# Designing a nanobody against COP9 signalosome complex subunit 7a

The target is COP9 signalosome complex subunit 7a from Neoptera.

Target sequence: MTNMKDSATTTASSSSNPLEQFVLLAKSAKGAAAMELIRQVLSAPGVHVFGELLDMPNIKELENGPNINYYRTLKLFAYGTYRQYLENKDQLLELSIAEKKKLQHLTIVTLATKLKVRFL

Starting nanobody (both chains numbered sequentially): QVQLVETGGGLVQPGGSLRLSCTASGFTLSTYITTWYRQAPGKQRELVAVIYSIFGTTNYTDSVRGRFTISRDNTKNMVYLQMNSLKPEDTAVYYCNVLGNGSWGQGTQVTVSS

The predicted pose of the binder on its target:
């Protein structure tokens, strides 16, 4: 009869889902680390859904401080459109060319999904 | 996707030390959040340590805090994991990666014999 520990707590699945990596780090990232996570997730290849990260407490804390532009920009990538970016630039991070392209692609998918739901 | 190479693994006694190295080709590690993960046989890969890119802030999973140190040498484009006071439960294949990369290297085996 072994007396081995009956569980080893894994801190998170380390699968090929790159948003999971950001969510895992966000559990303990505060201040500058949280801002850096947001900056890097916006440009991260293969990350196209942002709602889980946006809802993390340490990320939400940015909404209540001087770095709210990070929170607003992540929210824009989660639920917004490229048009909203153009209309609200003063309240958002300055986006790189790659980040703008990503937001434009996300916008097309969002609008296409809305059109599909409307016709069904 | 980017390629990273892990080295420095080996067999050590409990209480021993190892230093793992992570190198990258084709990009600069210092611009990315860099992580170490480990995977024991039959277990899911788990986060061990992180080093952030701007100020070099570090963080660790609770089971290694105080024993492991992640560090970076930007002139060599390398990230390290210094592992001290090693325990049998640290036995795993260790992987480094940059945050958001879905491709994993072969890793480096660390075995702590009891």
């Amino acid at each position: 009869m072994t007396n081995m520990k009956d569980s080893a707590t894994t801190t998170a699945s380390s699968s090929s889902n790159p948003l999971e990596q950001f969510v895992l780090l966000a559990k303990s990232a505060k201040g500058a680390a949280a801002m850096e996570l947001i900056r890097q997730v916006l440009s991260a290849p293969g990350v196209h859904v942002f709602g889980e990260l946006l809802d993390m407490p340490n990320i939400k804390e940015l909404e209540n401080g001087p770095n709210i532009n990070y929170y607003r920009t992540l929210k824009l990538f989660a639920y917004g459109t490229y048009r909203q970016y153009l209309e609200n630039k003063d309240q958002l991070l300055e986006l790189s060319i790659a980040e703008k392209k990503k937001l434009q692609h996300l916008t097309i998918v969002t609008l296409a999904t809305k059109l599909k739901v409307r016709f069904l | 996707q980017v390629q990273l190479v892990e080295t420095g693994g080996g067999l050590v006694q409990p209480g021993g030390s190892l230093r793992l190295s992570c190198t990258a080709s084709g990009f600069t590690l210092s611009t990315y959040i860099t992580t170490w993960y480990r995977q024991a046989p039959g277990k899911q890969r788990e986060l061990v340590a992180v080093i952030y890119s701007i100020f070099g802030t570090t963080n660790y999973t609770d089971s290694v805090r105080g024993r492991f140190t992640i560090s970076r040498d930007n002139t060599k484009n390398m990230v390290y994991l210094q592992m001290n006071s090693l325990k049998p439960e640290d036995t795993a294949v260790y992987y480094c990666n940059v945050l958001g990369n879905g491709s994993w290297g072969q890793g480096t085996q660390v075995t702590v014999s009891s």

Every structure and outcome here is a computer prediction, not a bench measurement.

## 1. Tyr52→Glu and Leu99→His

Binding-wise, the Tyr52→Glu, Leu99→His candidate is predicted to be impaired. In the parent sequence, meaning the best design so far, Tyr52 in CDR2 rests on target Ala33, Glu36 and Leu37, while Leu99 in CDR3 covers target Gln21, Phe22 and Leu25. The candidate has no reliable binding geometry. Polar groups probably suit this largely greasy surface poorly, and the new glutamate may repel target Glu36, but either swap could be responsible.

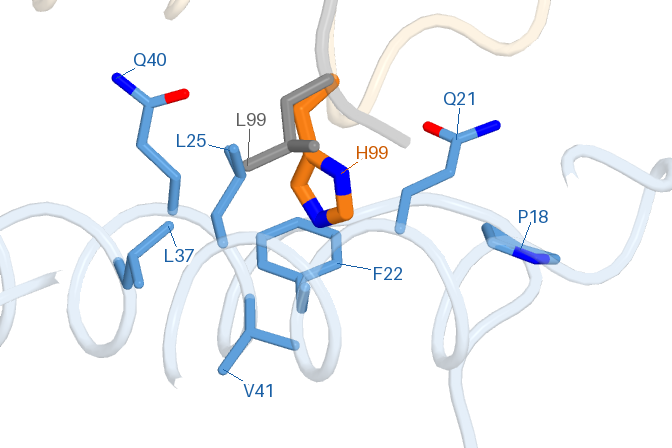
Leu99→His overlaid on the parent's pose near target Gln21, Phe22 and Leu25, with the old side chain gray, the new one orange and target residues blue. Here and below, any dashes link polar atoms that lie close in one sampled model; some don't hold up in repeat predictions, and the text doesn't count them.

## 2. Ser53→Gln

Flagging Ser53→Gln: its predicted binding is probably indistinguishable from the parent's. This CDR2 residue keeps its backbone hydrogen bond to target Glu36, while the longer side chain bonds to target Gln40 instead of Glu36. Binder Ile33 loses its backbone bond to that glutamine, so the trade looks even. The parent keeps Ser53.

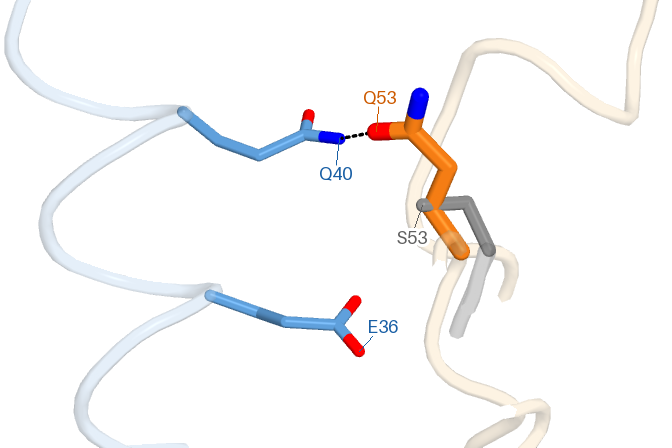
Ser53→Gln beside target Glu36 and Gln40.

## 3. Ile33→Tyr

Ile33→Tyr in the binder is expected to lower affinity sharply. Ile33 in CDR1 nestles against target Glu36, Leu37 and Gln40, and its backbone bonds to Gln40. With tyrosine, the nanobody cannot be placed with confidence. The ring is probably too large for that space, and Ile33 stays.

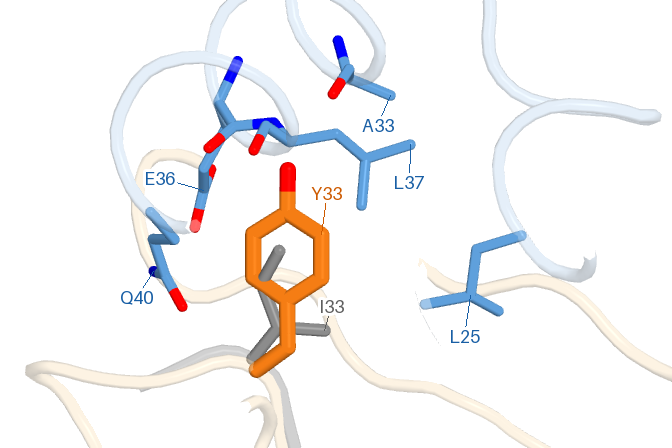
Ile33→Tyr overlaid on the parent's pose near target Glu36, Leu37 and Gln40.

## 4. Val50→Ser and Ser53→Ala

Relative to the parent sequence, Val50→Ser with Ser53→Ala makes a poorer predicted binder. In the parent's CDR2, Val50 touches target Leu25 and the Ser53 hydroxyl bonds to target Glu36. The swaps remove both a nonpolar surface and that hydroxyl, and no dependable pose emerges. Either loss could matter, and neither swap is kept.

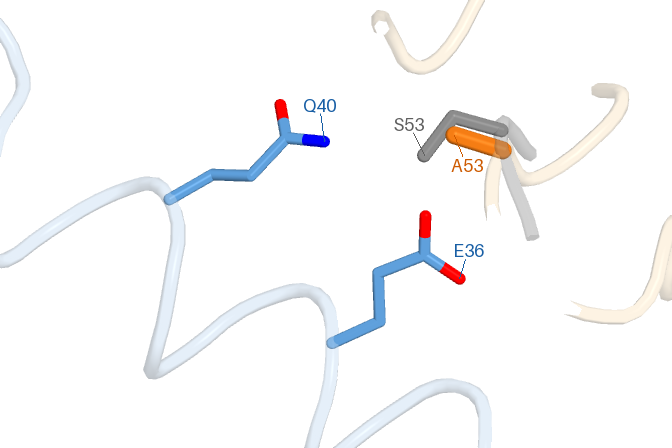
Ser53→Ala beside target Glu36 and Gln40.

## 5. Thr57→Glu

The Thr57→Glu candidate shows improved binding in the model. Thr57 in CDR2 has no consistent contact with the target, and glutamate only grazes target Ala33, so the contacts do not explain the gain. Glu57 joins the parent sequence.

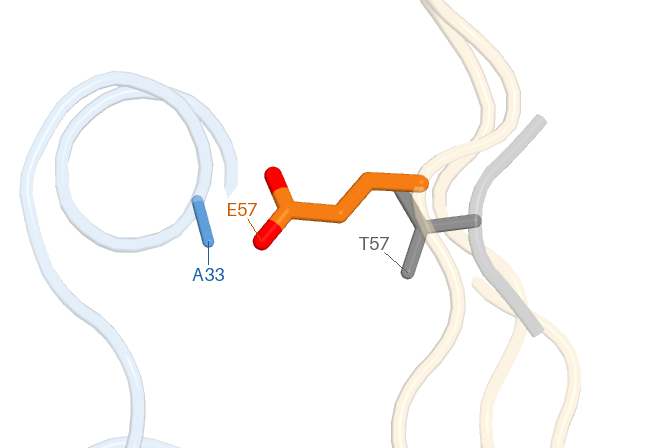
Thr57→Glu near target Ala33.

## 6. Thr31→Ile and Tyr32→Ser

Flagging Thr31→Ile with Tyr32→Ser: modelled affinity is probably about level with the parent's. Both original CDR1 residues brush target Gln40; isoleucine still does, while serine makes no lasting contact. Binder Ile33 also loses target Leu37, and hydrogen bonds from binder Ser53 to target Gln40 and binder Asn101 to target Gln21 disappear. Those contacts seem dispensable here, but the swaps are not carried forward.

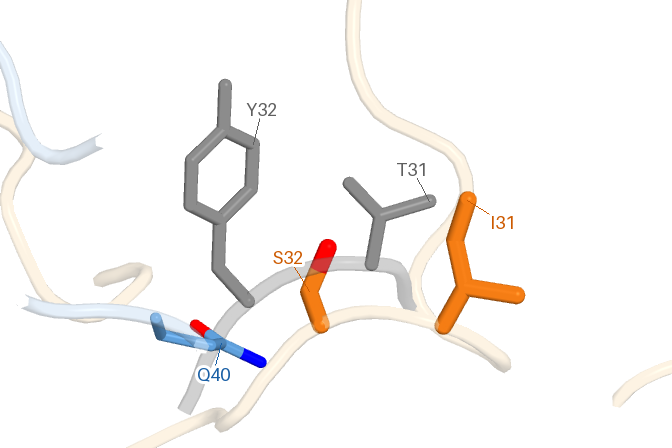
Thr31→Ile and Tyr32→Ser near target Gln40.

## 7. Leu99→Pro

Leu99→Pro is expected to raise affinity greatly. Proline keeps this CDR3 position against target Phe22 and Leu25 but gives up Gln21. The nanobody shifts, bringing its Thr35 onto target Leu25 and taking its Tyr52 off target Leu37. Because proline restricts the backbone, the gain may come from a loop shape that seats the binder better. Pro99 enters the parent sequence.

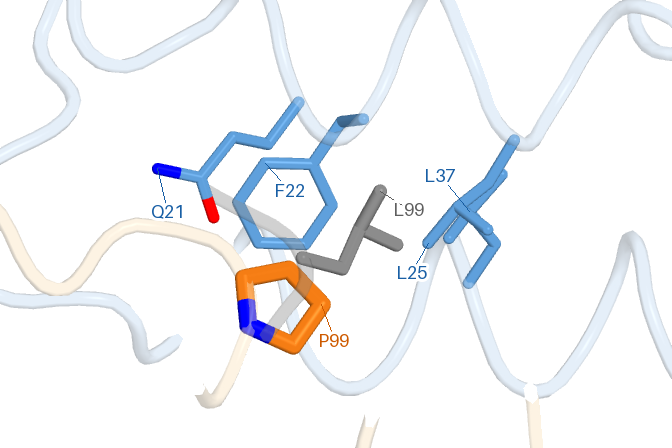
Leu99→Pro among target Gln21, Phe22, Leu25 and Leu37.

## 8. Tyr32→Phe

Relative to the parent sequence, Tyr32→Phe makes a roughly equivalent predicted binder. The pose moves, but either ring only skims target Gln40, suggesting that the hydroxyl contributes little. Tyr32 remains.

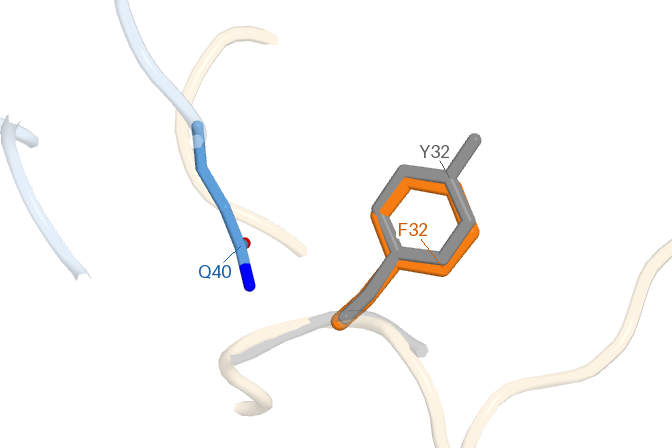
Tyr32→Phe near target Gln40.

## 9. Val50→Ile

Binding-wise, the Val50→Ile candidate is computed to be severely impaired. Both side chains lean on target Leu25, but the binder changes position with isoleucine. The contacts alone do not explain so large a drop; perhaps the site is too snug for an extra carbon. Val50 stays.

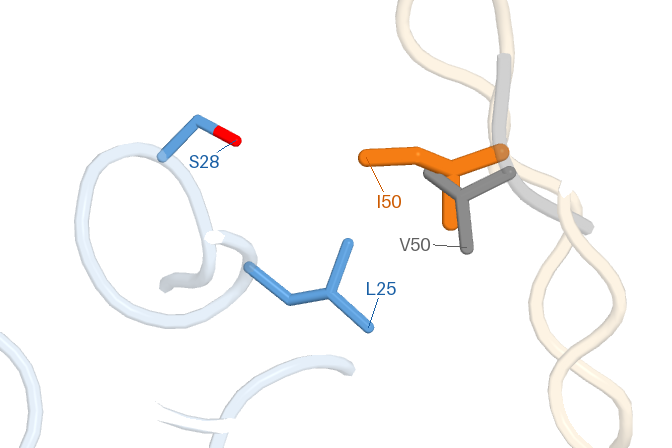
Val50→Ile beside target Leu25 and Ser28.

## 10. Thr35→Phe and Ser53→Gly

Flagging Thr35→Phe with Ser53→Gly: predicted binding is probably far looser than the parent's. Thr35 in CDR1 sits on target Leu25, and binder Ser53 hydrogen-bonds to target Glu36 and Gln40. After the swaps, the binding geometry is uncertain. Phenylalanine may crowd the target helix, while glycine removes a hydroxyl and may loosen CDR2. Their effects cannot be separated, and both are dropped.

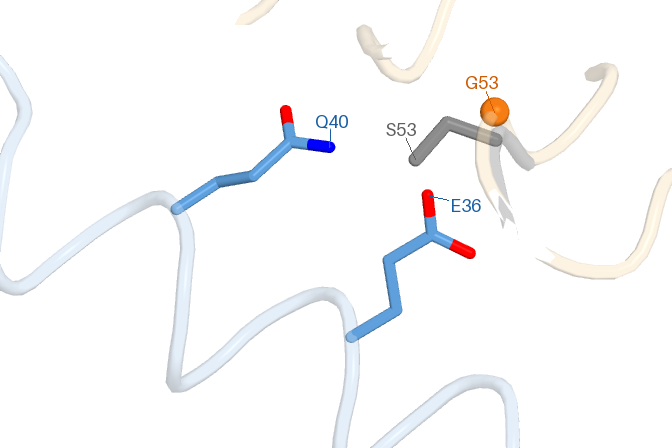
Ser53→Gly beside target Glu36 and Gln40.

## 11. Asn101→Leu and Gly102→Ser

Together, Asn101→Leu and Gly102→Ser in CDR3 are expected to raise affinity. In the parent, the Asn101 backbone bonds to target Gln21 and Gly102 has no stable partner. Now Leu101 grazes target Pro45, while Ser102 lies against that proline and hydrogen-bonds to its backbone.

As the pose adjusts, binder Tyr52 regains target Leu37 and framework Trp104 meets target Gln21. In exchange, binder Ser53, Pro99 and Gly100 lose their respective contacts with target Gln40, Leu25 and Gln21. The new hold on a target loop plausibly outweighs these losses, though neither swap is tested alone. Both join the parent sequence.

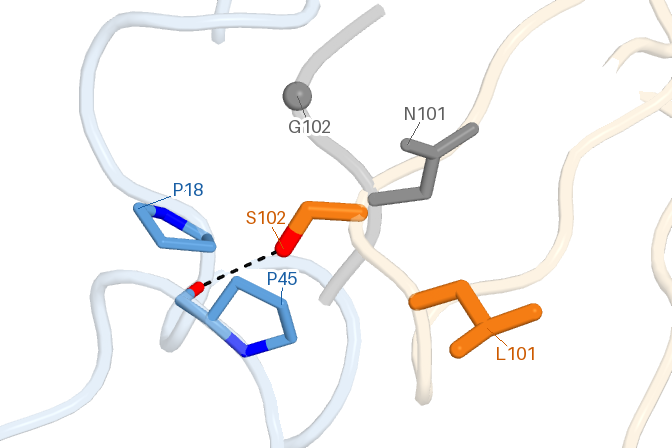
Asn101→Leu and Gly102→Ser near target Pro18 and Pro45, with the old binder overlaid on the new pose.

## 12. Tyr32→Arg

Relative to the parent sequence, Tyr32→Arg makes a poorer binder in the model. Arginine, like tyrosine, hardly reaches target Gln40, and the differences appear elsewhere. Binder Ser102 leaves target Pro45 and binder Trp104 leaves target Gln21, while binder Pro99 and Gly100 recover their earlier contacts. The swap may indirectly undo the new CDR3 arrangement, and it is not kept.

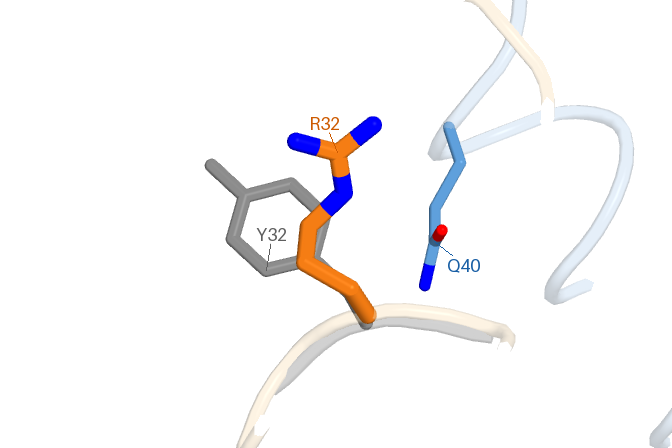
Tyr32→Arg near target Gln40.

## 13. Tyr32→Arg and Gly56→Asn

The Tyr32→Arg, Gly56→Asn candidate has impaired predicted binding. Binder Arg32 now brushes target Glu36 as well as Gln40, while position 56 in CDR2 makes no regular contact as either residue. Binder Ser102 and Trp104 again lose their partners. The resemblance to candidate 12 points to arginine as the cause, with no evident rescue by asparagine. The parent sequence stands.

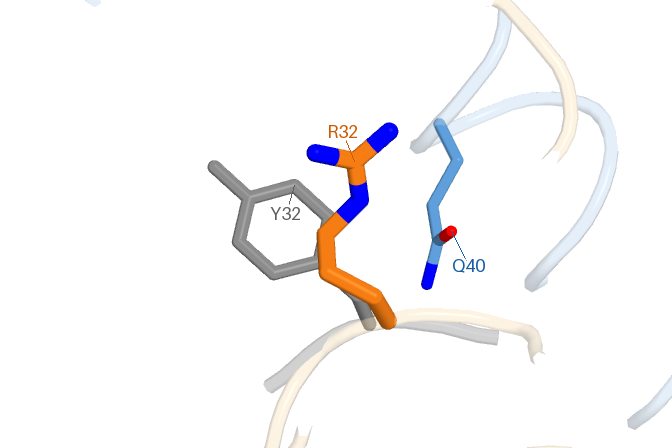
Tyr32→Arg in the double swap, near target Gln40.

## 14. Thr35→Trp

Flagging Thr35→Trp: computed binding is probably much looser than the parent's. Threonine fits against target Leu25, whereas tryptophan lies on target Gln21 and Leu24. Binder Tyr52 loses target Leu37 and binder Ser102 loses target Pro45, although binder Pro99 and Gly100 regain their old contacts. The bulky ring likely disturbs the fit, which is consistent with the phenylalanine in candidate 10. Thr35 stays.

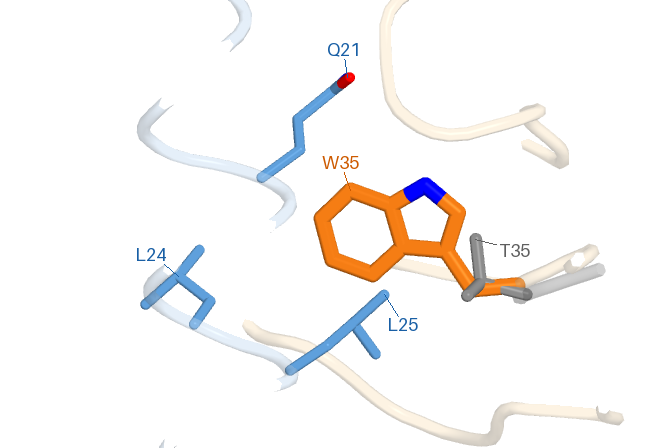
Thr35→Trp beside target Gln21, Leu24 and Leu25.

## 15. Pro99→Ile

Pro99→Ile in the binder is expected to lower affinity. Proline here rests on target Phe22, while isoleucine also reaches target Gln21, Leu25 and Gln40, and binder Ser53 regains its bond to Gln40. However, binder Ser102 and Trp104 let go of the target. Leucine also does worse than proline here, so loop shape probably matters more than side-chain coverage. Pro99 is retained.

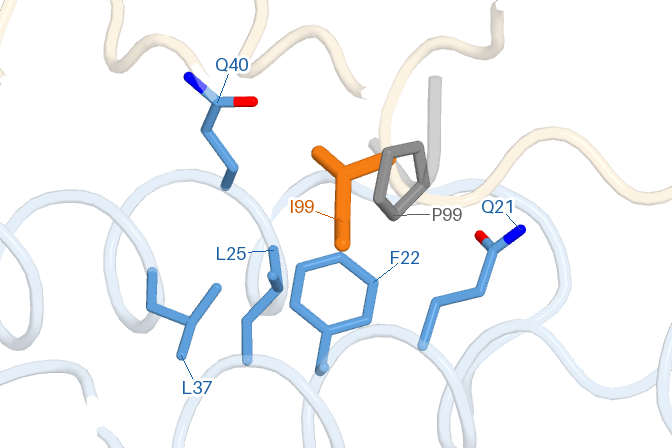
Pro99→Ile among target Gln21, Phe22, Leu25 and Gln40.

## 16. Ile54→Val and Phe55→Arg

Relative to the parent sequence, Ile54→Val with Phe55→Arg makes a better predicted binder. In CDR2, valine keeps isoleucine's packing and backbone bond with target Glu36, and arginine replaces phenylalanine against target Ala32. These unchanged contacts do not explain the gain. A positive charge near target Glu36 might help, but no salt bridge is seen and the swaps are not tested separately. Both are kept.

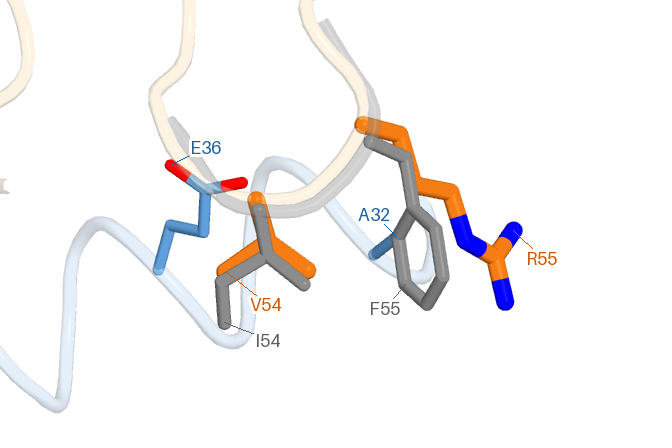
Ile54→Val and Phe55→Arg beside target Ala32 and Glu36.

## What the predictions favor

The best design is candidate 16, which carries Ile54→Val, Phe55→Arg, Thr57→Glu, Leu99→Pro, Asn101→Leu and Gly102→Ser. It is predicted to bind far better than the starting nanobody, with a confidently modelled interface.

Final sequence: QVQLVETGGGLVQPGGSLRLSCTASGFTLSTYITTWYRQAPGKQRELVAVIYSVRGETNYTDSVRGRFTISRDNTKNMVYLQMNSLKPEDTAVYYCNVPGLSSWGQGTQVTVSS

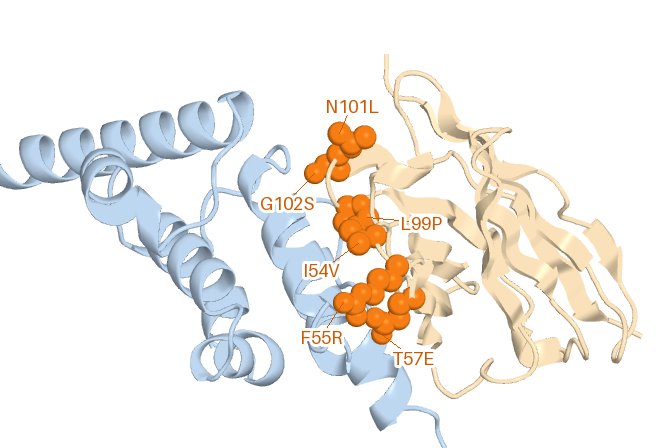
The final complex, with the target pale blue, the binder pale orange and side chains that differ from the start as orange spheres.

The predictions favor a close fit against the target's helical surface around Phe22, Leu24, Leu25 and Leu37. Binder Ile33, Thr35 and Val50 supply compact, branched side chains, supported by the Tyr52 ring and framework Tyr37 and Leu47. Hydrogen bonds surround that core: the backbones of binder Thr31 and Ile33 engage target Gln40, binder Ser53 and the Val54 backbone engage target Glu36, and binder Asn59 reaches target Ser28.

In CDR3, the models prefer proline at 99 and the Leu101/Ser102 pair, whose small hydroxyl side chain reaches target Pro45. In CDR2 they prefer Glu57 and the Val54/Arg55 pair, for less clear reasons.

On the binder, the predictions argue against aromatic bulk at 33 or 35, isoleucine at 50, arginine at 32 and trading Pro99 for a larger aliphatic residue. Paired swaps that put polar groups into the hydrophobic core also fare poorly.